# Fitting a nanobody to a DUF3828 domain

How does a binder grip a surface built largely of loops, where polar side chains and exposed backbone can already hydrogen-bond with water? This site on a Streptomyces DUF3828 domain-containing protein poses that problem. All structures and outcomes here are computed: plausible, but untested by experiment.

Target: MAAGLVLAVGLGVSTQVSAQASVHAPAKASTAAPQSVSGTSGQAVTRVADFYGAYVDAKGDYTDPDVTLATALRKHYLTPDFAKRLAAWEKKNGADGVLRAQNVPARWTVTDNGAAGNGHEVIVTLTFGSGETTQKTKLFVLVERYNHIVDIETTSAR

Starting nanobody: EVQLVESGGGLVQPGGSLTLSCAASGSTFSDYYYAWYRQAPGKKRELVAGINNRGYTRYMDSVKGRFTISRDNAKNSVYLQMNSLRAEDTAVYYCAAAFLNSGDMDYWGQGTLVTVSS

Here is the predicted structure of the unmutated complex.
Amino acid sequence: MAAGLVLAVGLGVSTQVSAQASVHAPAKASTAAPQSVSGTSGQAVTRVADFYGAYVDAKGDYTDPDVTLATALRKHYLTPDFAKRLAAWEKKNGADGVLRAQNVPARWTVTDNGAAGNGHEVIVTLTFGSGETTQKTKLFVLVERYNHIVDIETTSAR
Amino acid sequence: EVQLVESGGGLVQPGGSLTLSCAASGSTFSDYYYAWYRQAPGKKRELVAGINNRGYTRYMDSVKGRFTISRDNAKNSVYLQMNSLRAEDTAVYYCAAAFLNSGDMDYWGQGTLVTVSS
Repeated sequence: MAAGLVLAVGLGVSTQVSAQASVHAPAKASTAAPQSVSGTSGQAVTRVADFYGAYVDAKGDYTDPDVTLATALRKHYLTPDFAKRLAAWEKKNGADGVLRAQNVPARWTVTDNGAAGNGHEVIVTLTFGSGETTQKTKLFVLVERYNHIVDIETTSAR
Repeated sequence: EVQLVESGGGLVQPGGSLTLSCAASGSTFSDYYYAWYRQAPGKKRELVAGINNRGYTRYMDSVKGRFTISRDNAKNSVYLQMNSLRAEDTAVYYCAAAFLNSGDMDYWGQGTLVTVSS
């Protein structure tokens, strides 16, 4: 899968001022290949990466205090039944159910985890923090018919 | 370990304004979610406002439009601007911080009292 550079797309804008220039950045003119990101339309891992990449970006946009883009992304990517269950979970737990956190992660990585039930399971690894202390969490995202997300849990369905 | 120290509480008349401050130390300030909670006598502690590491804010319904949470990463400080204060806003206000915030806050301040009374 070609999505190994999602960090560069989502966070390169916000962190490139400090992180890319700070430690062991090339001091000399670089001959490194340009960064690229690619995906294959229709694959569950690509679908989940598109969602989480856009969602994380939308949730950090302080110029959109009504979170209109994040709301639209939920409508587009989540089944209505799951969106309803997610809202109930969020009311009970006081946190964003897509991220299972109040904070916006600094990084996210999406990994295929094979077939599960009538669909496909994808692991989303979220990294919180940017300094010497970071923490990772894993979410297990179930994708079914029409490449819609039907569940997000902290344990595998497999 | 994070330490949180609130200040700015006091006595204020209905309709008045007050600014609460929360000074944070002991960790990387910019990575944390911060929130203000309050607890009135005989009531459970309730979320008032929260602000995440990217500046996105949340408010309880009864304070929307009257209270504003903000953060200053350069000063390691969180603020709660309270306008149009009402007697029902009387409570001890607590600053809280969480790294992941998957339900519970990790650190709490000692609280600052706000009394709204004529």

Numbering runs sequentially along each chain, not by an antibody scheme. Each candidate changes the incumbent, the best nanobody so far.

## Y to F at position 32, N to Y at 52, L to I at 100

Problem: What follows from changing all three binding loops (CDRs)?

Solution: The candidate ranks lower. In the incumbent, Y32 grazes target N103, N52 hydrogen-bonds to target Q102's backbone, and L100 rests against target F128, Q135 and T137. The candidate cannot be placed reliably, so the cause is unclear.

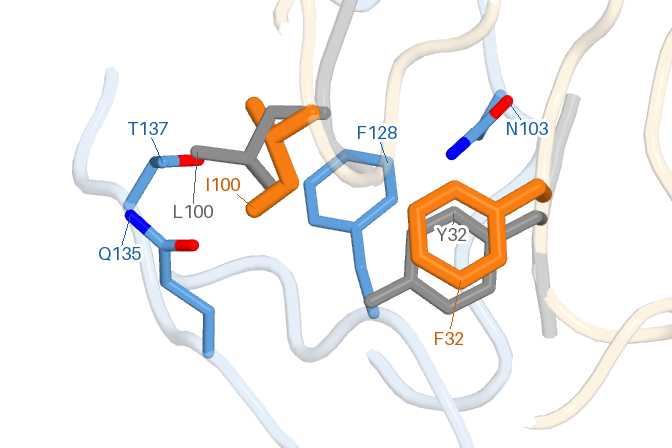
L to I at 100 and Y to F at 32 (old gray, new orange), with target N103, F128, Q135 and T137 in blue. In every panel, a dashed line is a polar contact in that particular model; the discussion ignores those that don't recur across predictions.

## L to V at position 100

Problem: Does shortening this CDR3 side chain matter?

Solution: The change is predicted to be neutral, and the incumbent stays. Valine keeps target F128 and Q135, loses T137, and adds a backbone hydrogen bond with target Q102, perhaps an even trade.

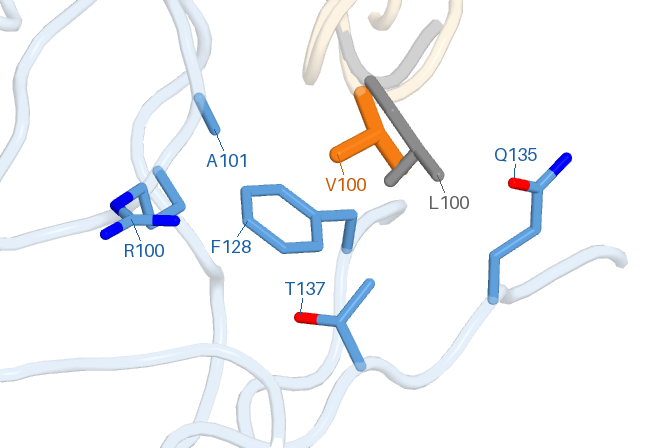
L to V at 100, with target F128, Q135 and T137.

## R to E at position 54, Y to S at 56, R to L at 58

Problem: How does CDR2 fare without two positive charges and a ring?

Solution: The combination is predicted to be harmful. R54 lies against target G60 and V104, Y56 meets target V67, and R58 skims target G94 to D96. Lost packing may matter, but the replacements have no dependable modelled position.

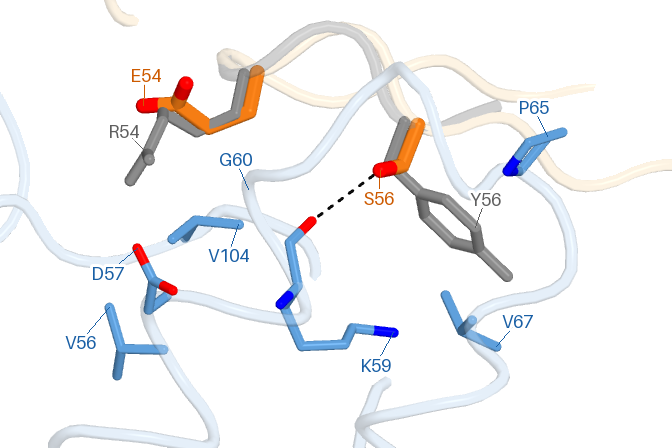
R to E at 54 and Y to S at 56, with target G60, V67 and V104.

## L to P at position 100, N to G at 101, S to V at 102

Problem: What does a proline-glycine-valine stretch do in CDR3?

Solution: It ranks higher and becomes the incumbent. P100 keeps leucine's contacts with target F128 and Q135, loses T137, and bonds backbone to backbone with target N103, while F99 loses its bond to that residue. G101 trades asparagine's packing against target Q102 for a backbone hydrogen bond. Unlike the unengaged serine, V102 touches target A101, and the backbones of binder V102 and G103 also bond to target Q102. Rigid proline beside flexible glycine may present the backbone better, though no change is isolated.

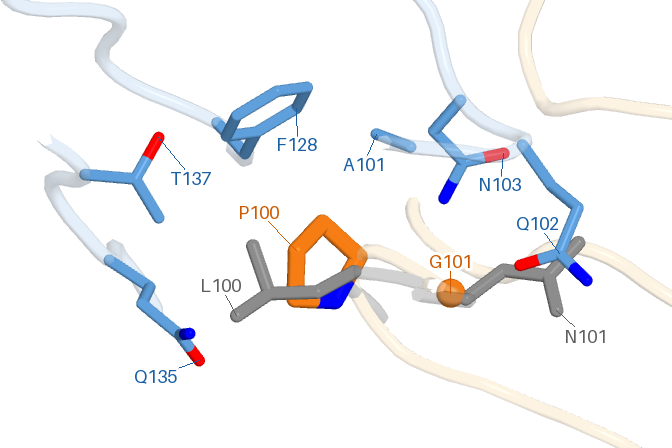
L to P at 100 and N to G at 101, with target Q102, N103, F128 and Q135.

## Y to G at position 33, R to Y at 58

Problem: What if CDR1 loses a ring and CDR2 gains one?

Solution: The candidate ranks far lower, with no trustworthy binding geometry. It removes Y33, which leans on target Q102, and R58, which now hydrogen-bonds to target G94's backbone. Either loss could be responsible.

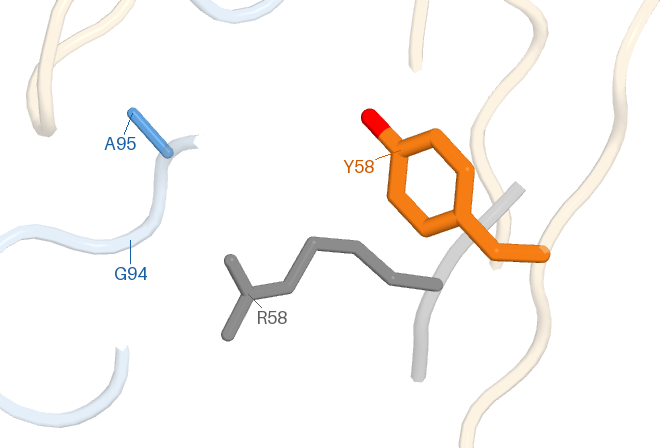
R to Y at 58, with target G94 and A95.

## Y to T at position 32, N to R at 53, G to L at 101

Problem: How does less bulk in CDR1 combine with more in CDR2 and CDR3?

Solution: The set is predicted to be strongly deleterious. Y32 only brushes target N103, but N53 hydrogen-bonds to target N103 and V104, and G101 to target Q102. Larger residues might crowd these bonds, although the candidate's placement is too uncertain to tell.

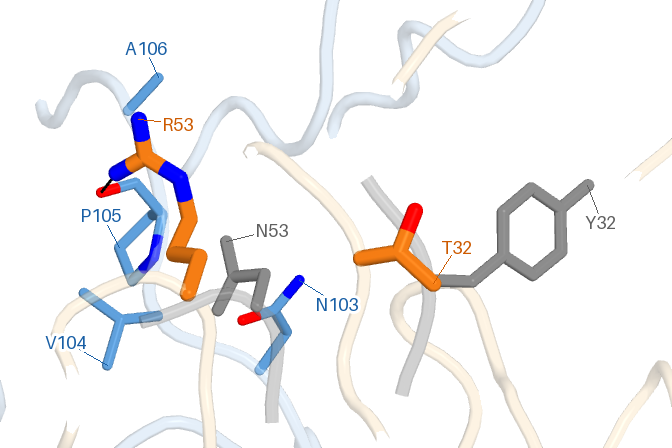
N to R at 53 and Y to T at 32, with target N103 and V104.

## Y to N at position 33

Problem: What happens when an amide replaces this CDR1 ring?

Solution: This change alone is predicted to be very harmful, and no reliable complex emerges. Tyrosine's broad face probably supports target Q102 in a way that small asparagine cannot.

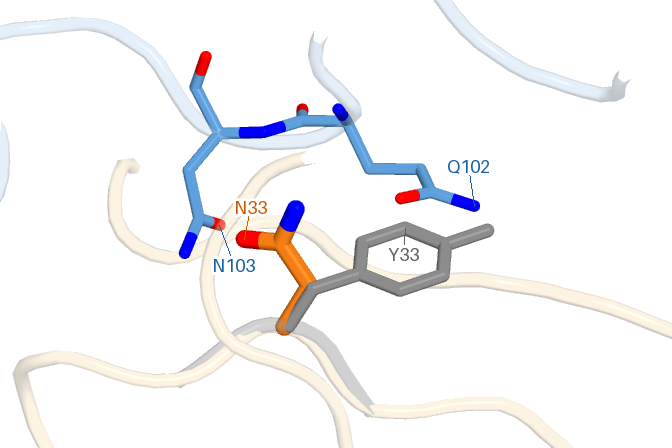
Y to N at 33, laid onto the earlier design's pose, with target Q102 and N103.

## F to G at position 99, D to E at 104

Problem: How does CDR3 respond to losing a ring and lengthening an acid?

Solution: The pair is predicted to be beneficial and is carried forward. F99 contacts target F128, G129 and T133 to Q135, whereas G99 merely grazes target N103. Neither acid at binder position 104 makes steady contact. Binder P100 now reaches target G129 and T133, and D31 bonds to target T133, although binder residues 100 to 102 lose backbone bonds. Removing the ring may let its neighbors settle closer, but the two changes are not tested separately.

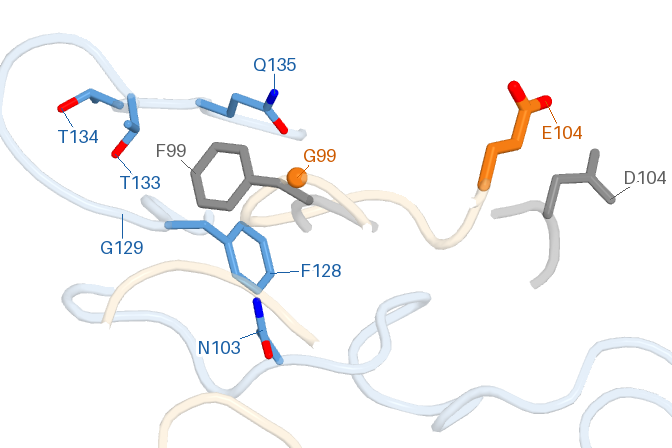
F to G at 99 and D to E at 104, with target N103, F128, G129 and T133.

## D to N at position 31, N to S at 52, M to Y at 105

Problem: What if CDR1 loses a charge, CDR2 an amide, and CDR3 gains a ring?

Solution: The result ranks far lower. N31 keeps most of aspartate's contacts but loses the bond to target S130's side chain. S52 loses asparagine's bond to target Q102, which Y105, like methionine, hardly reaches. These losses may outweigh a new bond from Y56 to target A58.

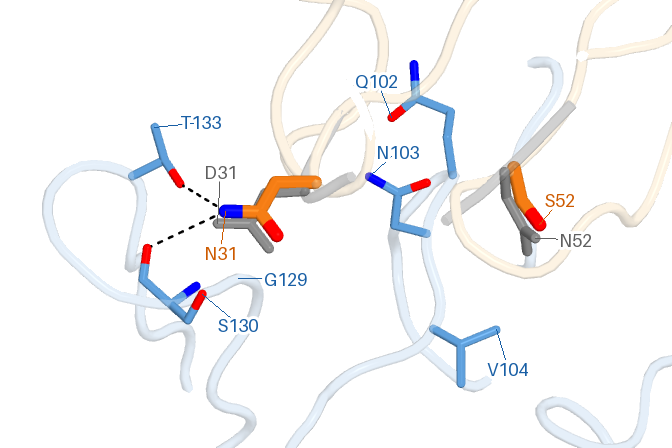
D to N at 31 and N to S at 52, with target Q102, N103, S130 and T133.

## T to D at position 28, Y to K at 32, Y to W at 33

Problem: How do two new charges and a larger ring affect CDR1?

Solution: They are predicted to be strongly deleterious together. Where threonine makes little contact, D28 hydrogen-bonds to target E132 and T133, and W33 still meets target Q102. However, K32 loses tyrosine's packing against target T133, D31 loses its bond there, and P100 leaves target G129 and T133. The new bonds seem not to repay those losses.

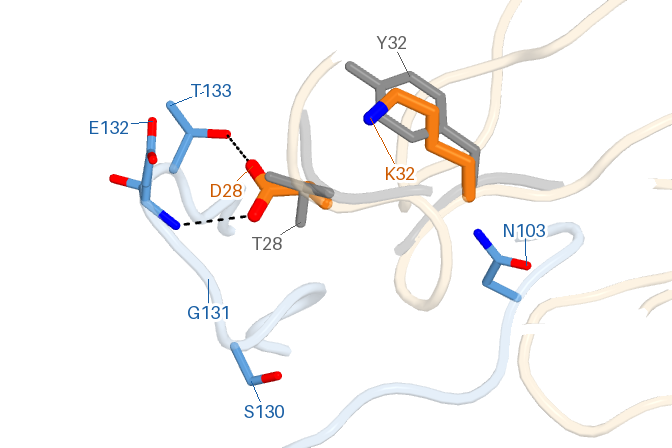
T to D at 28 and Y to K at 32, with target N103, G131, E132 and T133.

## G to P at position 103

Problem: What does stiffening this point in CDR3 do?

Solution: The candidate ranks far higher and becomes the incumbent. Proline keeps glycine's backbone bond to target Q102 and adds packing against target R100 and A101. Binder A98 now touches target Q102, while binder G99 and V102 gain backbone bonds to target N103 and Q102, respectively. N52 loses its bond to target Q102. Proline plausibly holds the loop in a shape that matches the target.

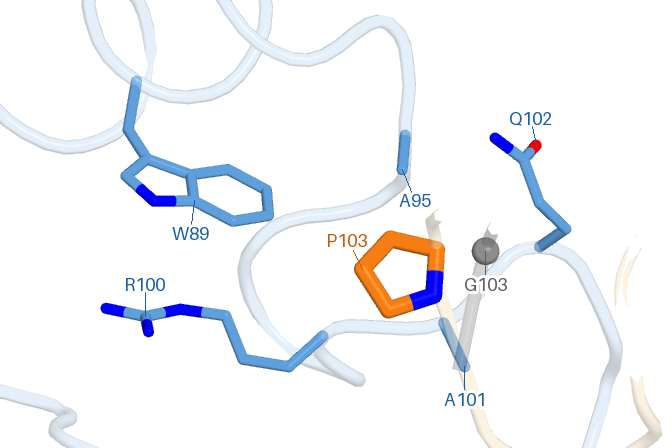
G to P at 103, with target R100, A101 and Q102.

## G to S at position 55

Problem: Does adding a small hydroxyl side chain to CDR2 matter?

Solution: It is predicted to be harmless, without displacing the incumbent. Glycine only skims target Y62 and serine makes no lasting contact, suggesting a peripheral position.

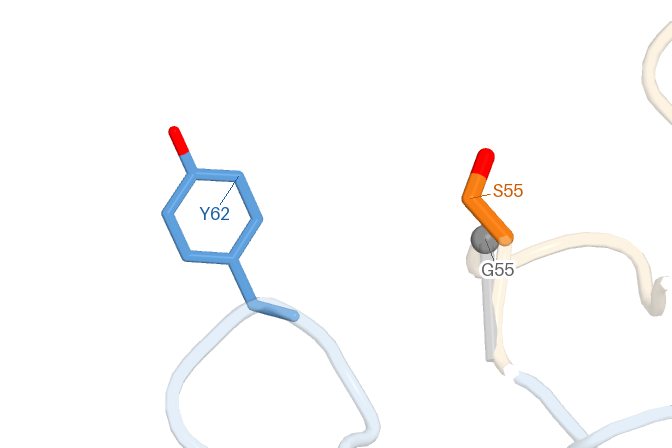
G to S at 55, with target Y62.

## Y to F at position 56, G to I at 101

Problem: What comes of making CDR2 and CDR3 more hydrophobic?

Solution: The pair ranks far lower. F56 extends tyrosine's contact with target P65 to K59, G60 and V67. I101 touches target T137 but gives up glycine's backbone bond to target Q135, and binder G99 and P100 lose their bonds to target N103. Extra packing apparently cannot replace the backbone fit.

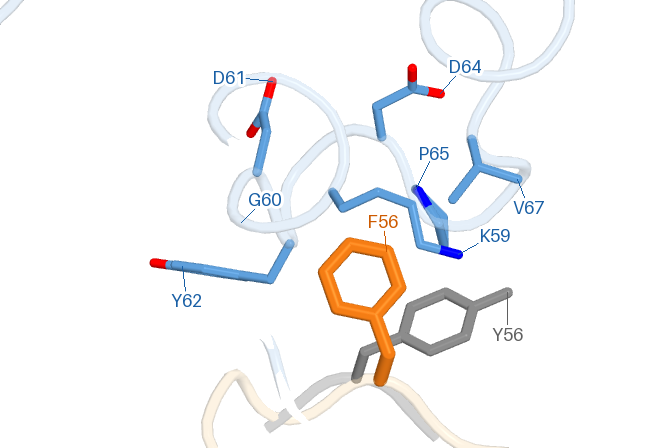
Y to F at 56, with target K59, G60, P65 and V67.

## R to Y at position 54, G to Y at 55

Problem: How do two more tyrosines in CDR2 fare?

Solution: They are predicted to be very harmful. Local contacts do not explain it: Y54 meets target G60 and V104 as arginine does, and position 55 still grazes target Y62. The cost may be indirect, since binder G99 and P100 again lose their bonds to target N103.

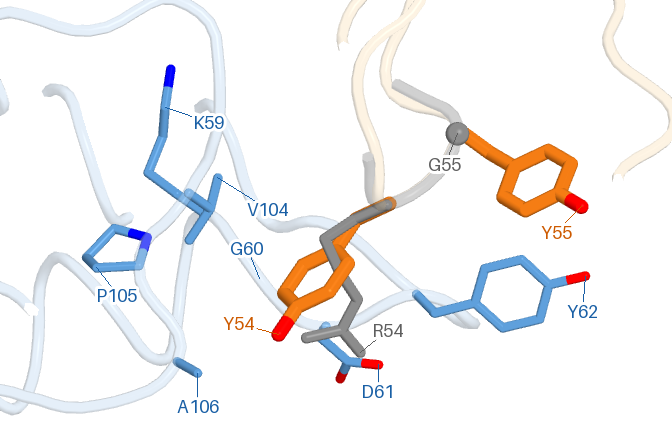
R to Y at 54 and G to Y at 55, with target G60, Y62 and V104.

## P to L at position 100, G to D at 101, P to G at 103

Problem: What if CDR3 gives up its prolines and gains an acid?

Solution: The candidate ranks far lower and cannot be positioned with confidence. In the incumbent, these residues make backbone bonds to target N103, Q135 and Q102, respectively, and the prolines add packing. The replacements probably disturb the loop's shape.

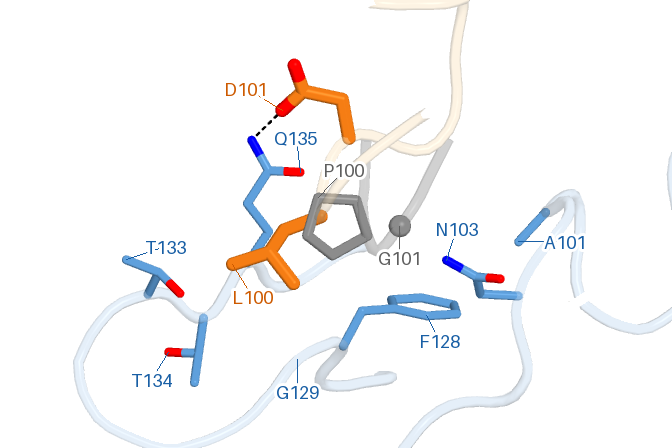
P to L at 100 and G to D at 101, with target N103, F128 and Q135.

## The resulting design

The best design is the candidate that introduces G to P at position 103. It also carries G99, P100, G101, V102 and E104, and ranks far higher than the start, with a confidently predicted interface.

Final nanobody: EVQLVESGGGLVQPGGSLTLSCAASGSTFSDYYYAWYRQAPGKKRELVAGINNRGYTRYMDSVKGRFTISRDNAKNSVYLQMNSLRAEDTAVYYCAAAGPGVPEMDYWGQGTLVTVSS

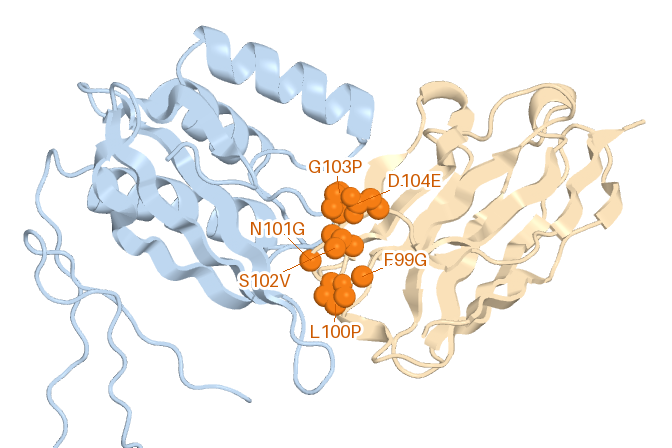
The final complex, with the target pale blue, the binder pale orange, and side chains that differ from the start as orange spheres.

## What this target wants

The predictions favor a binder that meets target Q102 and N103 with backbone hydrogen bonds. In CDR3, that means glycines at 99 and 101, valine at 102, proline at 100 against target F128, and proline at 103 against target R100 and A101. Only the last has a benefit shown in isolation.

Elsewhere, they favor an aromatic Y33 against target Q102. On evidence from combined changes, they also favor keeping D31 to bond with target S130 and T133, N53 for target N103 and V104, and R54, Y56 and R58 along CDR2.

They disfavor shrinking binder position 33, and combinations that put bulk at 101, tyrosines at 54 and 55, or other residues in place of the prolines. Added contacts are not expected to help when they cost CDR3 its fit.